The starting design is an 81-residue minibinder that lays its first and fourth helices against the strands and loops of a SpoVT-AbrB domain-containing protein from Thermoproteaceae.

Target: MRRRGAVGFLVTELPYRVKVYSNFQVLIPASLVRALDIVNLRYVNITFRFNGVTETIEGARLLRTRHTDSRQFTIPKELREKYGIRPGDYIEIISIKPL

Starting design: HLPTKDEVGDAAEAFVLEHGNDLLKLYRQTKNDKEFKAAFRKMMKEPKYSKHFKKTFSFASEEESKKIIDIMIDMFLEKMQ

Structure prediction before any mutation:
């Protein structure tokens, strides 16, 4: 497994293990967004795994930001409370599909 | 090696997200965007943030670091709209 350090790595495949940031936002890197061909999608279905449990966020809004083709989504309150997901935890994104 | 523009942007966004609660607090403590920008640049000199920044952007010159900080400010302020 390649260790991550300073800027200079690429992510192009799922599954992708990613940190949950404050406000329960999750970053999908620009390289992955382009590899999945989802740059033009505003809403998607996201399947993720956390602590051995697989769950789907239906109709997740992909938020844009300036200066990069990355996207963000927020883990819904009902799911983060149900599974005890906290900022600083990691989830594994299994799939991102059009509606 | 030098990172790509996308890698720099993703790292900048991750930095902003990592410190999101601190940045929100700073934003609420300042009167306007101009004050926030000045406060943000001052905050970046504090050891907690400067150490994280230097580790993440070790490749960056002083000039490039200033540009990355400007990008972070833009990313954060866009979220506040």
């Amino acid at each position: 497994m390649r260790r991550r350090g300073a800027v200079g790595f690429l992510v192009t495949e799922l599954p992708y293990r990613v940190k949950v940031y404050s406000n329960f936002q999750v970053l999908i890197p620009a390289s992955l967004v382009r590899a999945l061909d989802i740059v033009n999608l505003r809403y998607v279905n996201i399947t993720f795994r956390f602590n051995g449990v697989t769950e789907t966020i239906e109709g997740a809004r992909l938020l844009r930001t300036r200066h990069t083709d990355s996207r963000q989504f927020t883990i819904p309150k009902e799911l983060r409370e149900k599974y005890g997901i906290r900022p600083g935890d990691y989830i594994e994104i299994i799939s991102i599909k059009p509606l | 090696h030098l990172p790509t523009k996308d890698e720099v942007g993703d790292a900048a966004e991750a930095f902003v997200l990592e410190h999101g609660n601190d940045l929100l607090k700073l934003y609420r403590q300042t009167k306007n965007d101009k004050e926030f920008k000045a406060a943000f640049r001052k905050m970046m000199k504090e050891p907690k943030y400067s150490k994280h920044f230097k580790k993440t952007f070790s490749f960056a010159s002083e000039e490039e670091s200033k540009k990355i900080i400007d990008i972070m400010i833009d990313m954060f302020l866009e979220k506040m709209q």

Residues belong to the binder unless marked as the target's. On helix 1, D6 and E18 form salt bridges with target R34 and K19, while D10 and E13 make hydrogen bonds between those two sites. On helix 4, I71, M75 and E78 meet the target loop carrying R66 and H67. All structures and binding effects here are computed predictions, not measurements.

What does E18I do on helix 1? It is predicted to weaken binding. Glutamate pairs with target K19 and rests against target Y21, whereas isoleucine offers no charge. The variant cannot be placed reliably, so the missing salt bridge is only a likely cause.

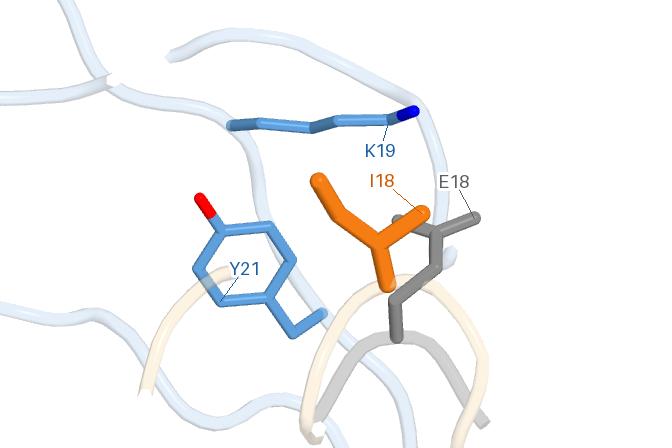
E18I beside target K19 and Y21, with the old side chain gray, the new one orange and target residues blue. Each close-up shows one of several predicted models, with close polar atoms joined by dashes; some don't hold up in repeat predictions, and the text doesn't count them.

How does D74T/M75R fare on helix 4? The pair is computed to be unfavorable. Beforehand, D74 grazes target H67 and M75 packs against it. No dependable pose emerges, but removing an acid and adding arginine may suit a loop bearing target R66 poorly.

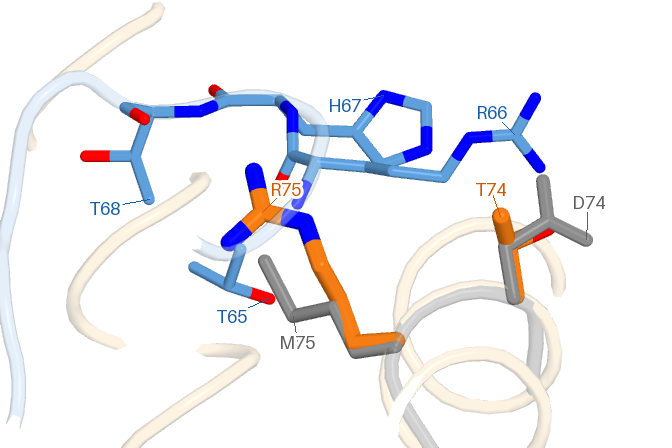
D74T/M75R laid onto the earlier design's pose, near target T65, R66, H67 and T68.

What follows from G20Y/H52E, on helices 1 and 3? The design is predicted to bind better, and both mutations are kept. G20 only brushes target S22, while tyrosine extends a ring against target N23. Position 52 has no lasting contact either way. Elsewhere, A11 leaves target V7 and L17 loses a backbone hydrogen bond to target S22. The new packing is a plausible cause, although the trial does not separate the mutations.

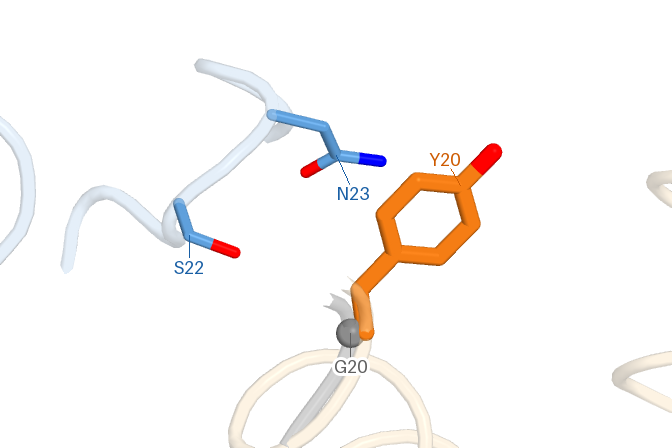
G20Y with target S22 and N23.

What about G9Q on helix 1? Predicted binding is far weaker than for the best design so far. Glycine lightly touches target H67 and T68, possibly leaving little room for glutamine, but there is no trustworthy pose to confirm crowding.

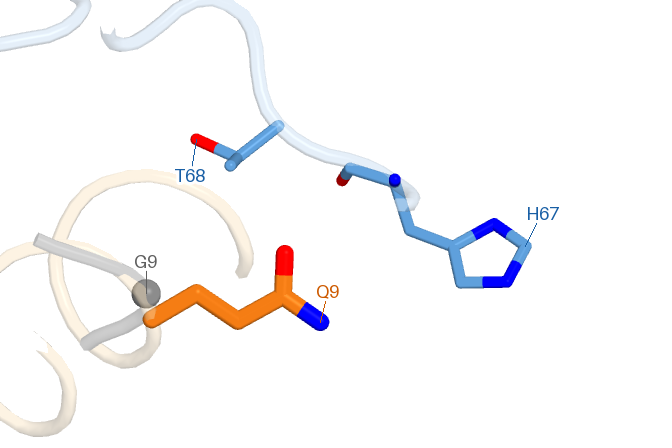
G9Q near target H67 and T68.

How does A11L affect the same helix? It is predicted to strengthen binding and is carried forward. Alanine has no steady contact by now, whereas leucine reaches target V7, and E7 gains packing with target F9. The longer hydrophobic side chain probably suits this nonpolar stretch.

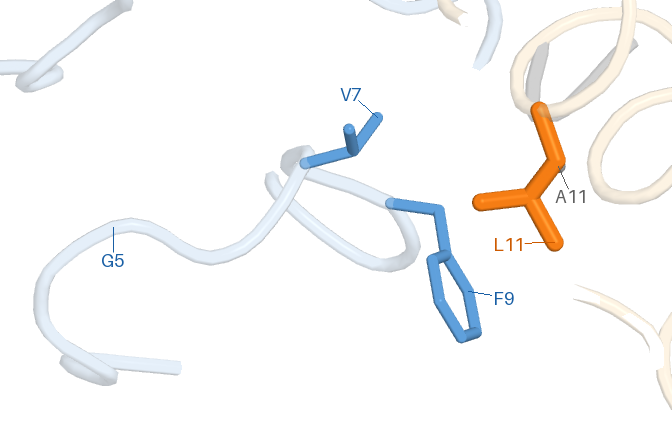
A11L with target G5, V7 and F9.

What happens with E18R/K79A? The variant is predicted to bind much worse. Arginine replaces the acidic partner of target K19 with a like charge, and alanine removes a helix 4 side chain that skims target Q25 and Q72. Repulsion is a reasonable guess, but the pose is uncertain and either mutation could contribute.

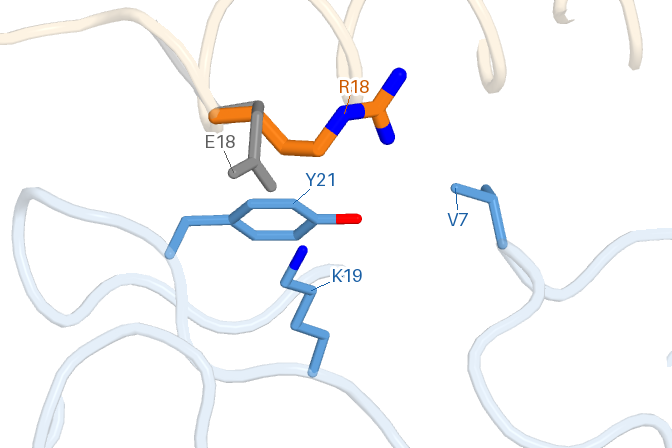
E18R laid onto the earlier design's pose, near target V7, K19 and Y21.

And K79L alone? Predicted binding is essentially unchanged, so lysine stays. Leucine turns a glancing contact into packing against target T65 and Q72, and helix 1 gains contacts too. However, target T65 loses its packing with E13 and its hydrogen bond with E78, so gains and losses may cancel.

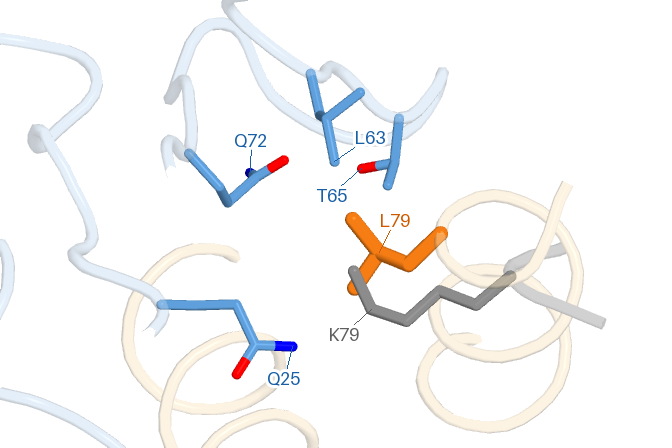
K79L among target Q25, L63, T65 and Q72.

What comes of E18D/N21G on helix 1? The combination is computed to be strongly unfavorable. Aspartate keeps the salt bridge to target K19 and the packing against target Y21, and position 21 still just brushes target S22. The contacts do not explain the result, though a shorter acid or a helix-loosening glycine might matter.

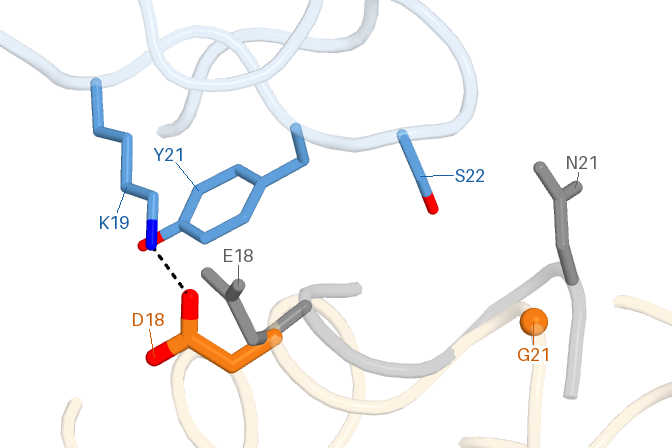
E18D/N21G with target K19, Y21 and S22.

How does E7Q/S58P compare? It is predicted to weaken binding. On helix 1, glutamine trades packing against target F9 for contact with target L10 and a hydrogen bond to the backbone of target G8. Loop position 58 makes no steady contact before or after. The cause is unclear, since the lost charge and proline's rigidity arrive together.

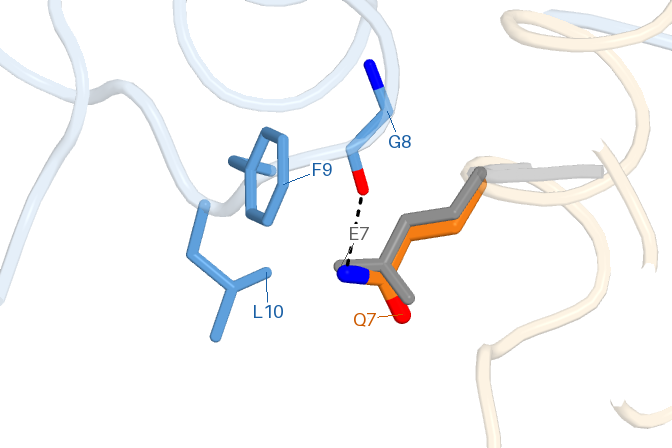
E7Q beside target G8, F9 and L10.

What does D74M/E78L do on helix 4? Binding is predicted to weaken sharply. E78 lies against target R66 and hydrogen-bonds to its backbone and to target T65, while D74 sits at the edge of that loop. The variant has no reliable placement, but nonpolar side chains would give up those bonds and the negative charge near the arginine.

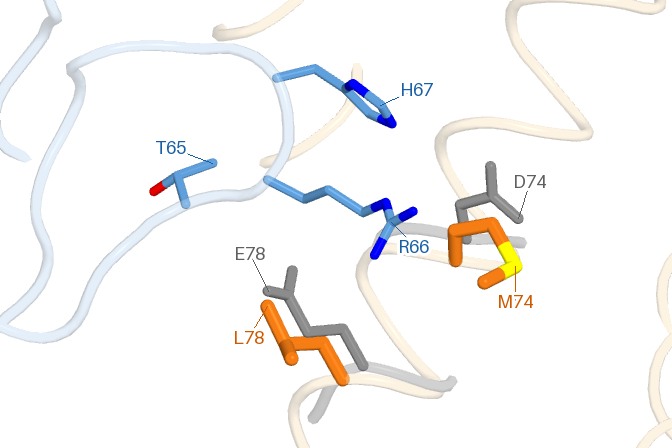
D74M/E78L with target T65, R66 and H67.

What is the effect of E13A, midway along helix 1? The design is predicted to bind far better and becomes the best design so far. Glutamate packs against target L27, T65 and Q72 and hydrogen-bonds to target S70 and Q72. Alanine hardly reaches the target, but L17 now settles against target L27 and Q72, while E78 loses its bond to target T65. Burying a bulky, charged group may have cost more than its hydrogen bonds repaid.

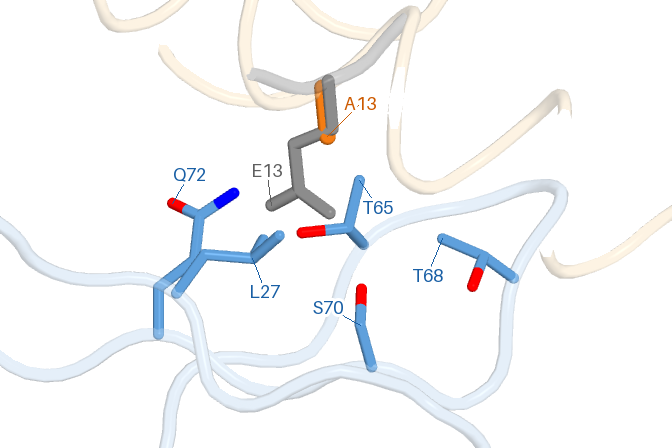
E13A among target L27, T65, T68, S70 and Q72.

How does K79Q fare in this background? It is computed to be unfavorable. Lysine now hydrogen-bonds to target Q25 and Q72, and glutamine keeps only the latter partner. Lysine's reach and charged tip probably serve these amides better.

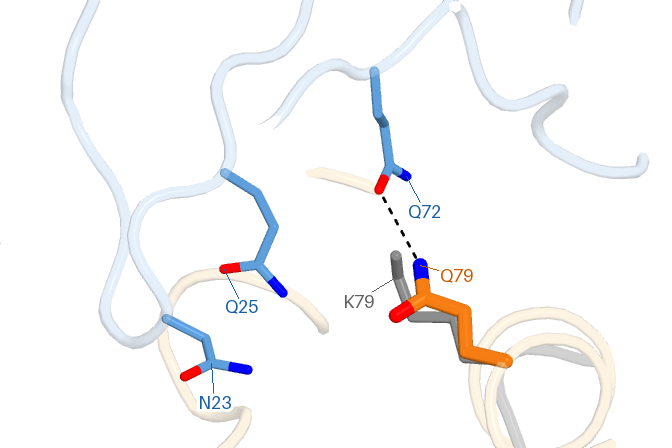
K79Q near target N23, Q25 and Q72.

What about M75Y on helix 4? The variant is predicted to bind much worse. Methionine lies against target T65 and H67, and tyrosine exchanges the histidine contact for packing and a hydrogen bond with target Q72. L17 loses its own contact with that glutamine, and D74 loses a salt bridge to target R66, suggesting that the rigid ring disturbs its neighbors.

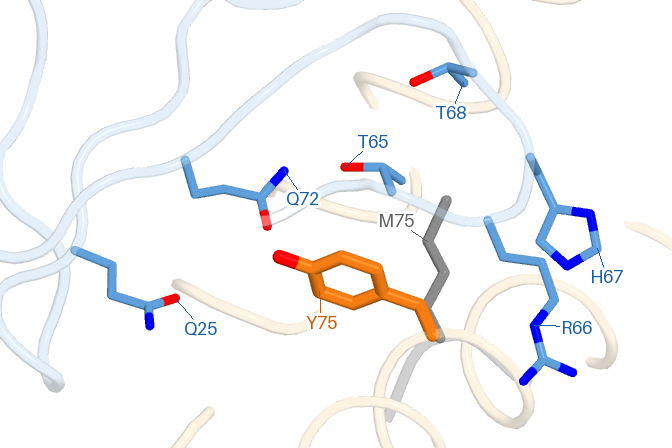
M75Y with target Q25, T65, R66, H67, T68 and Q72.

What results from G9V/M75D? A large loss of binding is predicted. Valine presses against target H67 and T68, which glycine only skims. Aspartate gives up methionine's packing to lie against target R66 and bond to its backbone, while D74 loses its salt bridge there. Bulk at 9, charge at 75 or both may unsettle the fit to this loop.

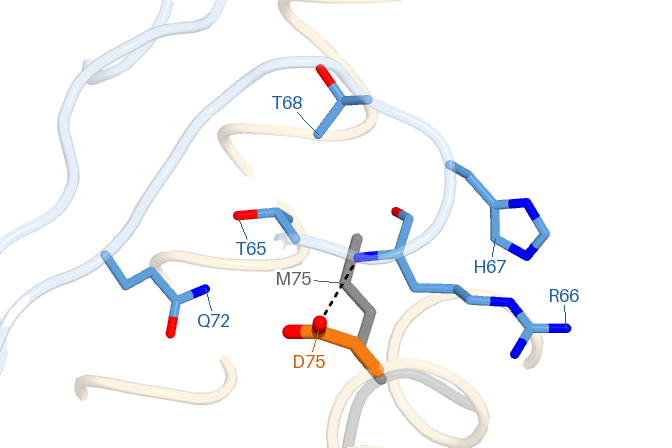
M75D beside target T65, R66, H67, T68 and Q72.

How does A14V play out on helix 1? It is computed to be about neutral and is not kept. Valine packs against target Y21, which alanine scarcely meets, but M75 loses contact with target H67, perhaps offsetting the gain.

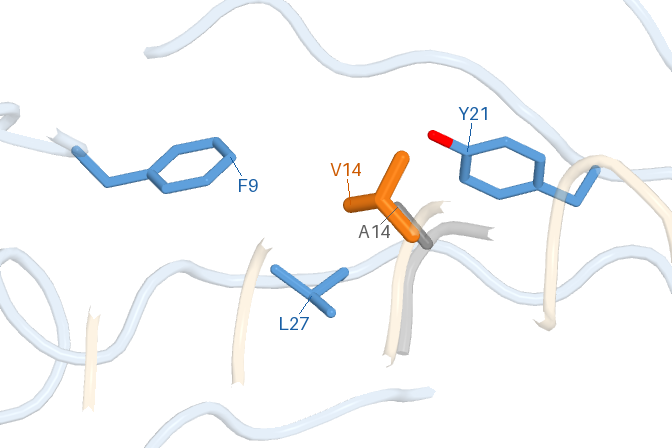
A14V with target F9, Y21 and L27.

What does H19Y/K79M do? It is predicted to weaken binding. Position 19, on helix 1, only grazes target S22 with either ring. Methionine loses lysine's hydrogen bonds to target Q25 and Q72, and the bridge from D74 to target R66 also goes. This agrees with K79Q, although H19Y may share responsibility.

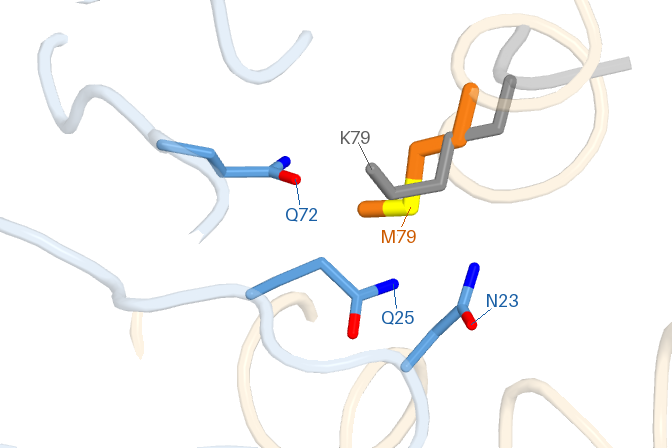
K79M near target N23, Q25 and Q72.

The best design overall carries A11L/E13A/G20Y/H52E and is predicted to bind far better than the start, with a confidently modelled interface.

Final design: HLPTKDEVGDLAAAFVLEHYNDLLKLYRQTKNDKEFKAAFRKMMKEPKYSKEFKKTFSFASEEESKKIIDIMIDMFLEKMQ

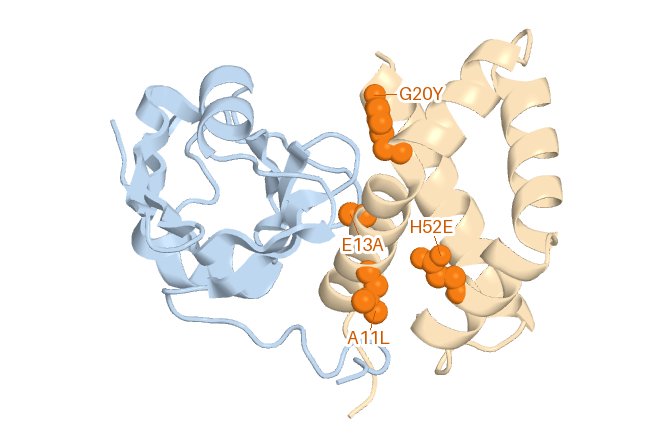
The final complex, with the target pale blue, the binder pale orange and side chains that differ from the start as orange spheres.

The predictions favor a first helix with acids flanking a small, nonpolar center. D6 and E18 pair with target R34 and K19, and D10 hydrogen-bonds to target A30, T68 and S70. Alanine at 13 appears to let L17 settle on target L27 and Q72 as well as Y21. Leucine at 11 covers the target's nonpolar stretch, ending up against its G5 and F9, and tyrosine at 20, tested only with H52E, reaches target N23.

On helix 4, they favor hydrophobic I71 and flexible M75 against target H67, acids at 74 and 78 beside target R66, and lysine at 79 for target Q25 and Q72, although leucine does about as well before E13A. They argue against isoleucine at 18, glutamine at 9 and tyrosine at 75. Less directly, paired mutations also caution against other replacements for E18 or G9, charge at 75, and nonpolar residues at 74 and 78.